# Mutations in a nanobody designed against IS1181 transposase

The target was IS1181 transposase from Streptococcus pneumoniae.

Target sequence, possibly a single domain: MSRVRVQIMNQFHRKSHEYKAIKRYWKLIQQDSRKLSDKHFYRPTFRMHLTNKEILDKLLSYSQDLKHHYQLYQLLLFHFQNKEPEKFFELIEDNLKQVHPIFQTVFKTFLKDKENPNYSPQI

Starting nanobody, numbered sequentially rather than by an antibody scheme: QVQLQESGGGLEQPGGSLRLSCATSGVTLDDVVSGWYRQAPGKQRELVATFAPMNLTMFADFVEGRFTISRDNAKNTVYLQMNGLRPEDTAVYYCHALDFLVSGRGAAEYWGQGTQVTVSS

All structures and outcomes below are computed predictions, and none has been checked by experiment.

## 1. L101→A and S103→T

Together, L101→A and S103→T in CDR3 were predicted to strongly disfavor complex formation relative to the starting design, which was the first reference. Binder L101 had packed against target K67, Y70 and Q71, while binder S103 only grazed target K53. The variant could not be placed reliably. Shortening the leucine probably removed useful packing, although the two effects were not separated.

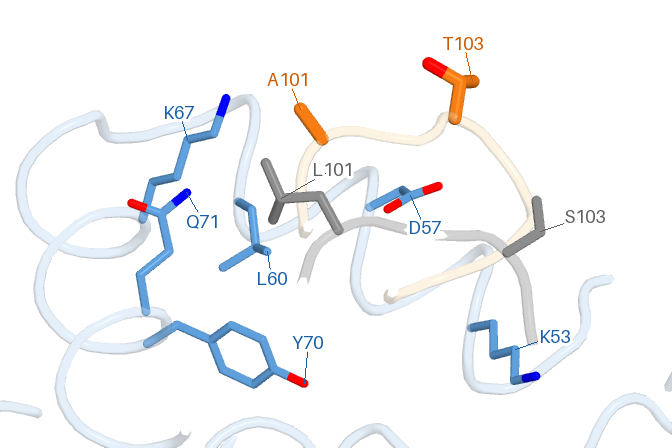
L101→A and S103→T near target K53, K67, Y70 and Q71, with old side chains in gray, new ones in orange and target residues in blue. Throughout, dashed lines are the polar contacts of just the one model drawn; only those that persist from model to model count as bonds in the text.

## 2. F100→I

With F100→I, the binder was predicted to bind more loosely than the reference. The CDR3 phenylalanine had lain against target Q74, L75 and F78. Isoleucine kept Q74 and reached Q71 but left both hydrophobic partners, suggesting that a short, branched side chain could not cover the same surface. Backbone hydrogen bonds from binder D31 to target Q71 and from binder V102 to target K53 were also lost.

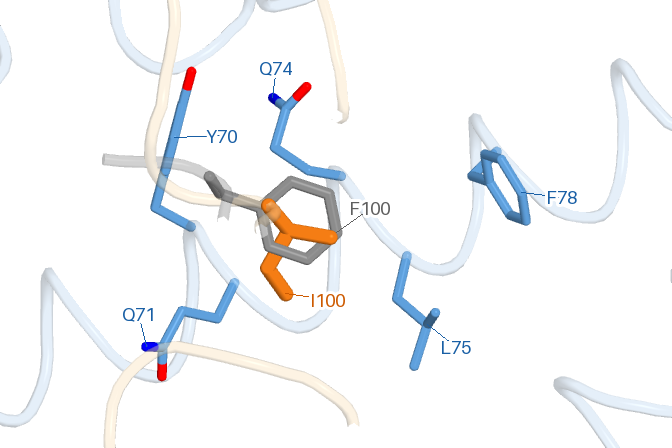
F100→I beside target Q71, Q74, L75 and F78.

## 3. L101→N

Carrying L101→N, the binder was expected to engage the target far less readily than the reference, and no dependable pose emerged. Asparagine is close to leucine in size but polar. It was probably a poor partner for the ring of target Y70 and the aliphatic portions of K67 and Q71.

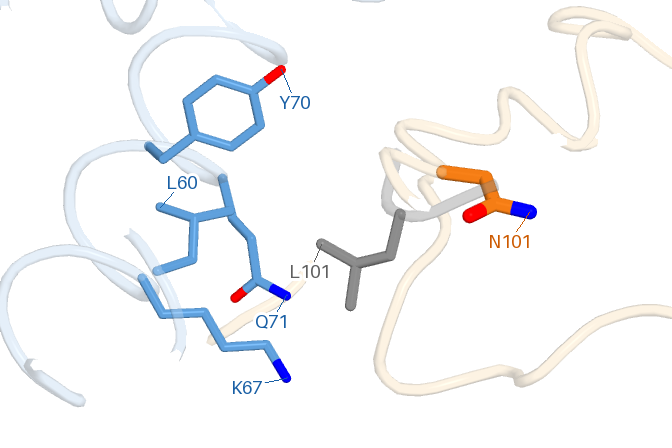
L101→N beside target K67, Y70 and Q71.

## 4. D31→S

Judged against the reference, the D31→S variant had a looser predicted hold. This CDR1 position kept its backbone hydrogen bond to target Q71, but neutral serine could not form the salt bridge to target K67. Binder L101 gained a backbone hydrogen bond to target K53, and binder E109 packed against target F78, yet these apparently did not offset the lost charge pair.

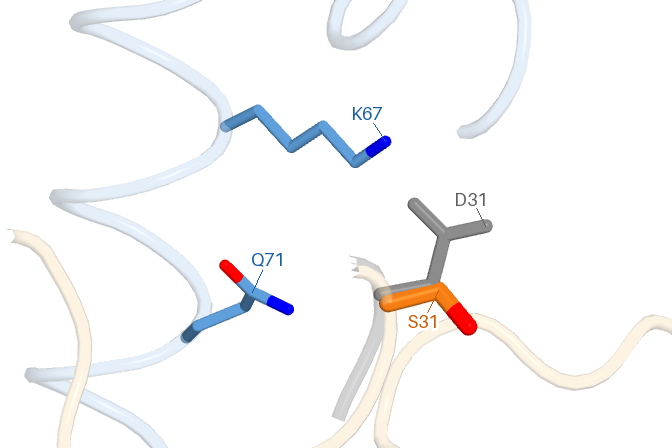
D31→S beside target K67 and Q71.

## 5. A52→R

The computed verdict on A52→R was a large loss against the reference. The CDR2 alanine had made only slight contact with target L72 and L75. The arginine variant had no credible bound arrangement, plausibly because a long, charged side chain could not be accommodated beside these leucines.

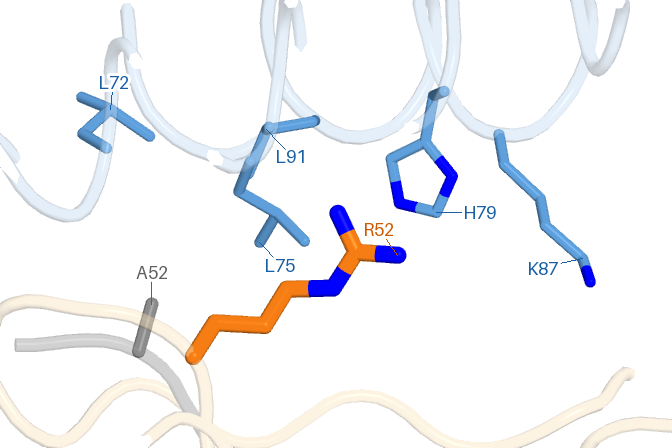
A52→R near target L72, L75, H79 and L91.

## 6. T50→I and F59→H

T50→I and F59→H, both in CDR2, likely favored complex formation in the model, and this design became the reference. Binder T50 had scarcely reached target L75, whereas the more hydrophobic isoleucine packed against target F88. Binder position 59 remained at the margin of target L91. Elsewhere, binder E109 gained packing against target F78, while binder D61 came near the like charge of target D94. Added nonpolar contact may explain the gain, but neither mutation was tried alone.

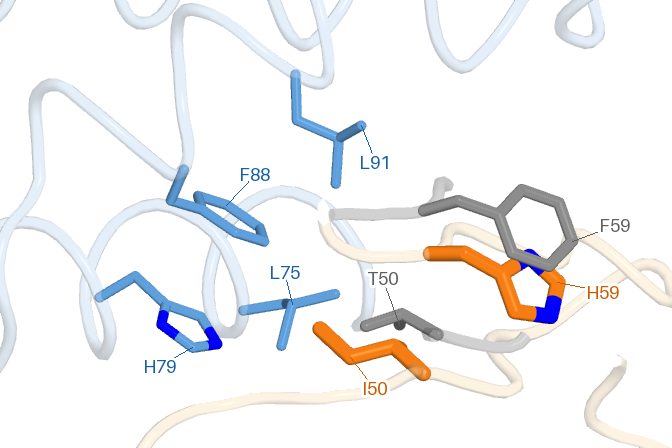
T50→I and F59→H near target L75, H79, F88 and L91.

## 7. L98→K

With L98→K in CDR3, predicted binding was much weaker than for the new reference. The leucine had packed against target F78, and the lysine variant found no convincing pose. Placing a charge at this hydrophobic contact, in the vicinity of positively charged target R34, was probably costly.

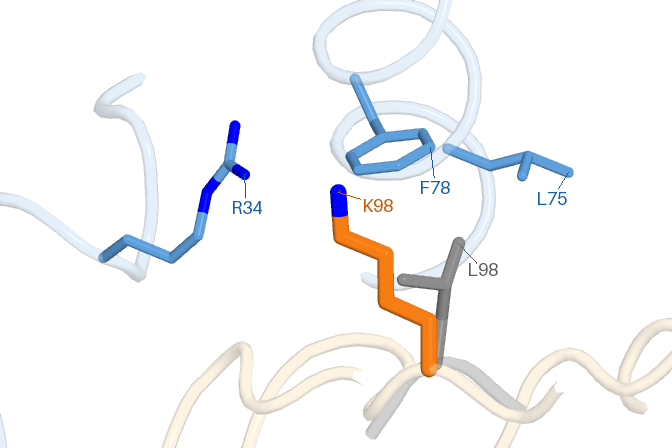
L98→K overlaid on the reference pose, with target R34, L75 and F78.

## 8. A107→P

Carrying A107→P, the binder was expected to engage the target more readily, and this design replaced the reference. Both alanine and proline packed against target R34, so the local contact did not explain the gain. Proline restricts the backbone and may have steadied CDR3.

The pose also shifted. Binder framework residue L47 gained target K87, binder M54 gained target L72 and lost H100, and binder L56 gained target N95 and lost V99. Binder I50 left target F88, so that contact was evidently dispensable in the new pose.

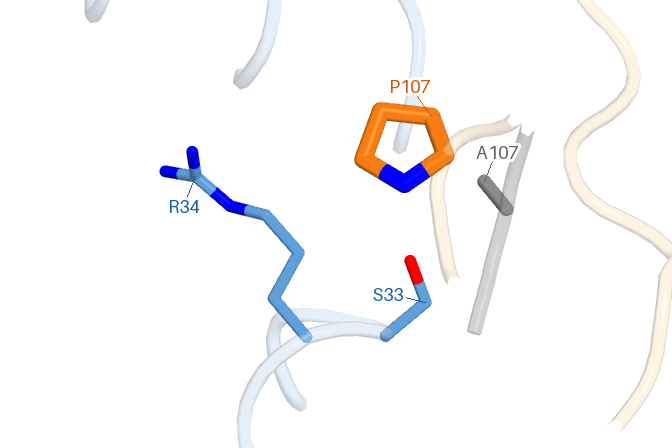
A107→P beside target S33 and R34.

## 9. F100→W

Compared with the reference, now carrying three mutations, the F100→W variant had a far looser predicted hold and an unresolved pose. Tryptophan preserved aromatic character but may have been too bulky for the site formed by target Q74, L75 and F78. Together with the isoleucine result, this suggested a requirement for shape as well as hydrophobicity.

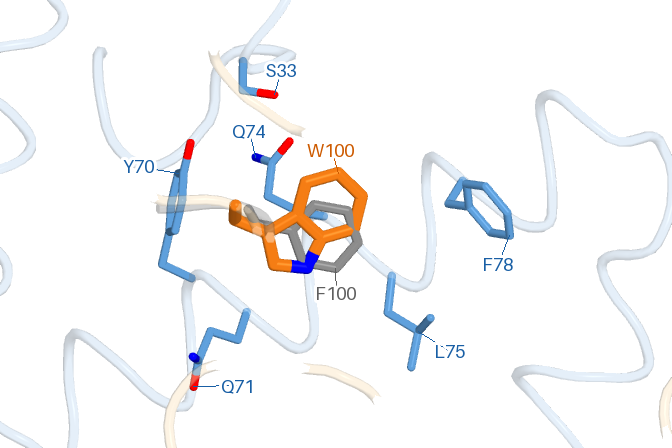
F100→W overlaid on the reference pose, with target Q74, L75 and F78.

## 10. T57→I

The computed verdict on T57→I was roughly neutral, and the reference was retained. This CDR2 position formed a hydrogen bond to target N95 through its backbone both before and after the mutation. That probably explains why exchanging the side-chain hydroxyl for a nonpolar group mattered little.

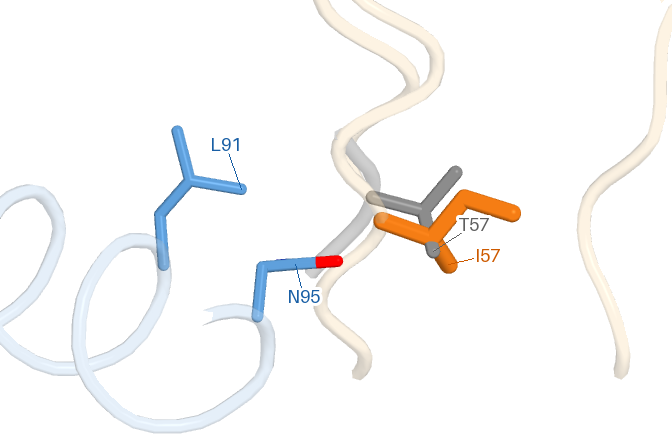
T57→I beside target L91 and N95.

## 11. P53→A and M58→S

P53→A and M58→S in CDR2 were together predicted to disfavor complex formation relative to the reference. Binder position 53 moved from target Q71 to H68. Binder M58 had spanned target K87, E90 and L91, whereas serine kept only L91 and added a hydrogen bond to D94. Binder D30 gained a hydrogen bond to target Q64, and binder E109 lost target F78. The new polar contacts apparently did not make up for reduced packing or a more flexible loop, though the cost could not be assigned to either mutation.

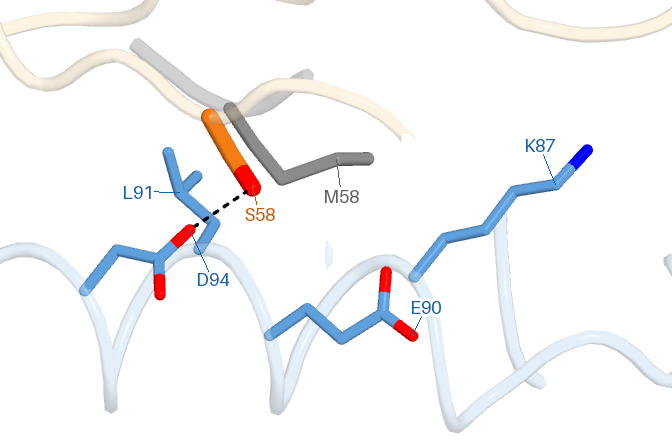
M58→S beside target K87, E90, L91 and D94.

## 12. D31→Y and F100→A

With D31→Y and F100→A, the binder was predicted to bind far more loosely than the reference and could not be positioned with confidence. Tyrosine lacked the charge needed to pair with target K67, and alanine lacked the ring that had covered target Q74, L75 and F78. Single mutations at both positions had already been unfavorable, so both may have contributed.

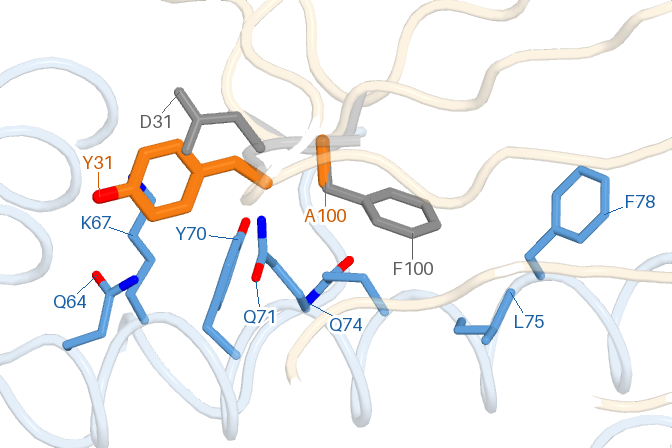
D31→Y and F100→A overlaid on the reference pose, with target K67, Q71, Q74, L75 and F78.

## 13. I50→P and F100→R

Carrying I50→P and F100→R, the binder was expected to engage the target much less readily than the reference. No reliable complex was obtained. Binder I50 had only brushed target H79, but proline could have distorted the nanobody's strand there. Arginine introduced a charge where binder F100 had met hydrophobic target L75 and F78. Either change might account for the result.

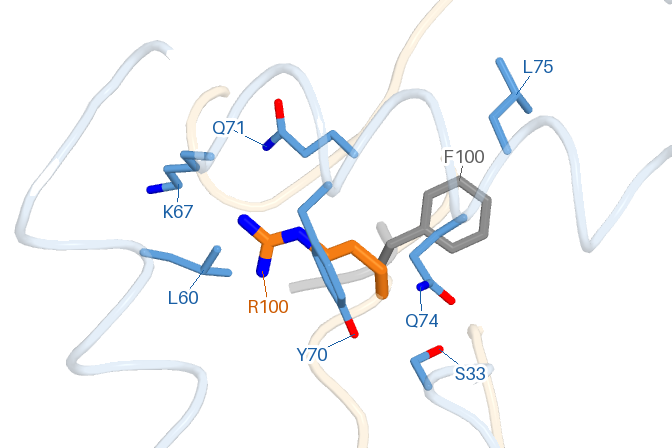
F100→R near target Y70, Q71, Q74 and L75.

## 14. L56→G

Judged against the reference, the L56→G variant had a much looser predicted hold, and its placement was uncertain. The CDR2 leucine had packed against target L91, N95 and F107. Glycine removed the whole side chain, probably leaving this largely hydrophobic patch uncovered and making the loop more mobile.

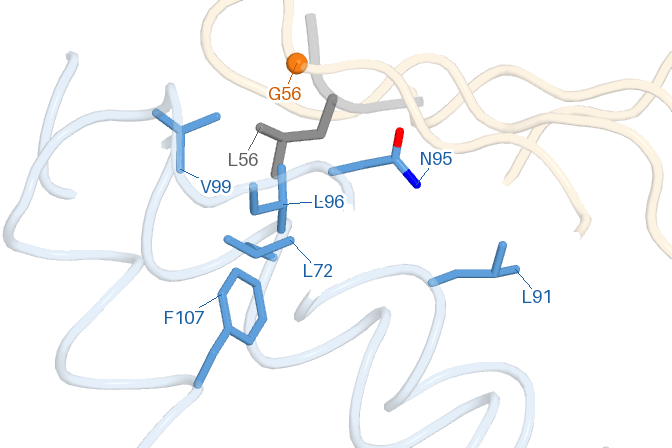
L56→G near target L91, N95, V99 and F107.

## 15. M54→W

The computed verdict on M54→W was a large loss against the reference, with no trustworthy pose. The CDR2 methionine had fitted against target H68, L72 and F103. Its slender, flexible side chain can adapt to an uneven surface, whereas the rigid double ring of tryptophan probably crowded the site.

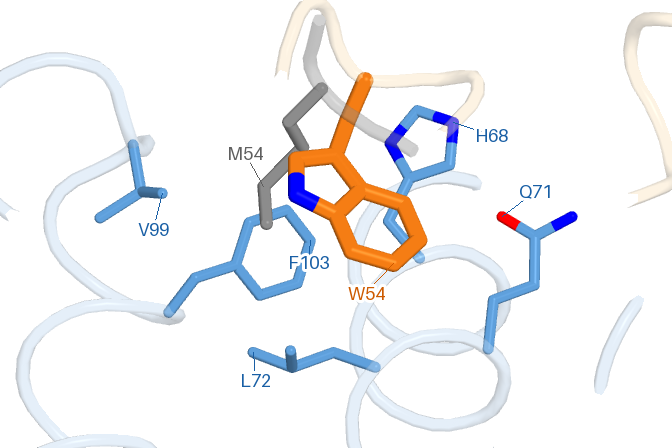
M54→W near target H68, L72 and F103.

## 16. F100→N and L101→F

F100→N and L101→F were predicted to strongly disfavor complex formation relative to the reference, and the binding mode was left undefined. A small polar residue replaced the ring that had covered target Q74, L75 and F78, while a bulkier residue replaced the leucine at target K67, Y70 and Q71. Moving the aromatic ring one position along CDR3 apparently did not preserve its role.

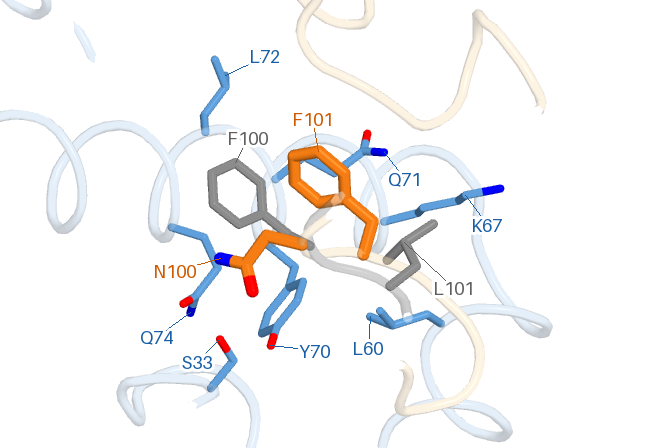
F100→N and L101→F overlaid on the reference pose, with target K67, Y70, Q71 and Q74.

## 17. F100→N and L101→I

With F100→N and L101→I, modelled binding was far weaker than for the reference, again without a dependable pose. Isoleucine retained hydrophobicity at the binder position facing target Y70, though with different branching. The asparagine shared with design 16 was a plausible common cause, so these designs did not establish whether binder position 101 tolerates other large hydrophobic residues.

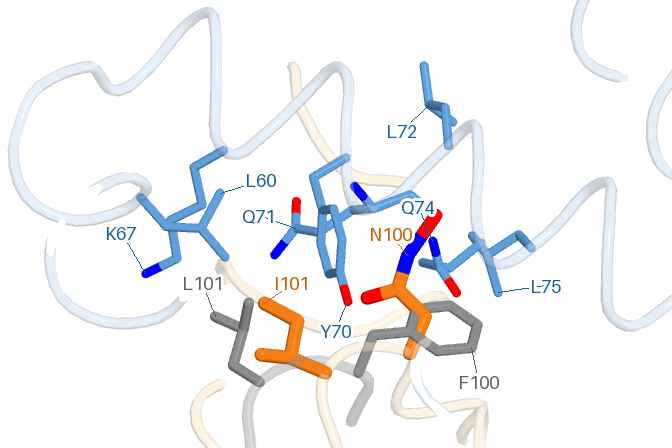
F100→N and L101→I near target Y70, Q71, Q74 and L75.

## 18. P53→R and L101→A

Carrying P53→R and L101→A, the binder was expected to engage the target far less readily than the reference and had no well-supported pose. Both original residues had packed against target Q71, and the leucine also against K67 and Y70. Arginine may have been crowded or repelled near target K67, while alanine probably gave up packing, but their contributions were not isolated.

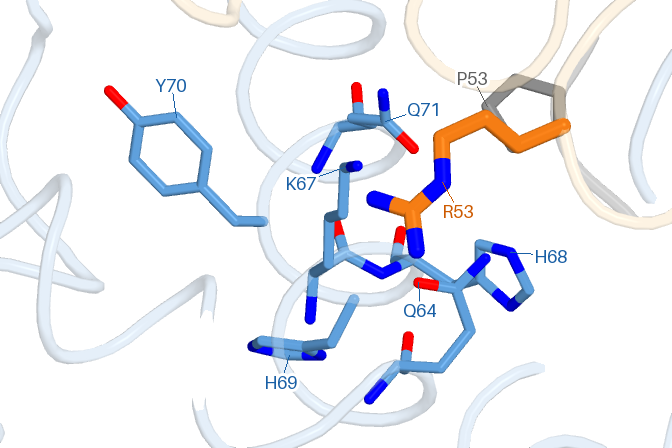
P53→R overlaid on the reference pose, with target K67, H68, Y70 and Q71.

## Final design and target preferences

Design 8, carrying T50→I, F59→H and A107→P, was the best overall. It was predicted to bind better than the starting nanobody, with moderate confidence in the modelled interface.

Final sequence: QVQLQESGGGLEQPGGSLRLSCATSGVTLDDVVSGWYRQAPGKQRELVAIFAPMNLTMHADFVEGRFTISRDNAKNTVYLQMNGLRPEDTAVYYCHALDFLVSGRGPAEYWGQGTQVTVSS

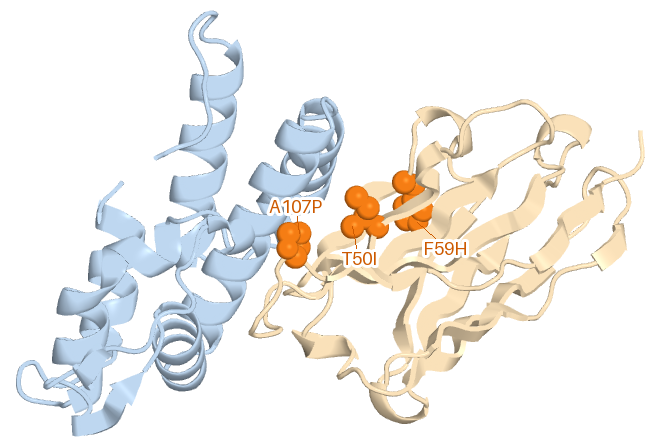
The final complex, with the target in pale blue, the binder in pale orange and side chains that differ from the start as orange spheres.

The predictions favored closely fitted nonpolar side chains against the target's helices. In CDR3, these were phenylalanine at 100 for target Q74, L75 and F78, leucine at 101 for target K67, Y70 and Q71, and leucine at 98 for target F78. In CDR2, they were flexible methionine at 54 for target H68, L72 and F103, and leucine at 56 for target L91, N95 and F107. The model also preferred aspartate at binder position 31, opposite target K67, and proline at binder position 107, beside target R34.

Support for binder I50 with H59, and for keeping P53 and M58, came only from paired mutations. Binder position 57, which bonded through its backbone, accepted either threonine or isoleucine.

The predictions argued against long, positively charged residues at binder positions 52 and 98, a polar residue at 101, tryptophan at 54 or 100, and smaller side chains at 56 or 100. On this largely hydrophobic surface, they favored matching each site's shape over simply adding bulk.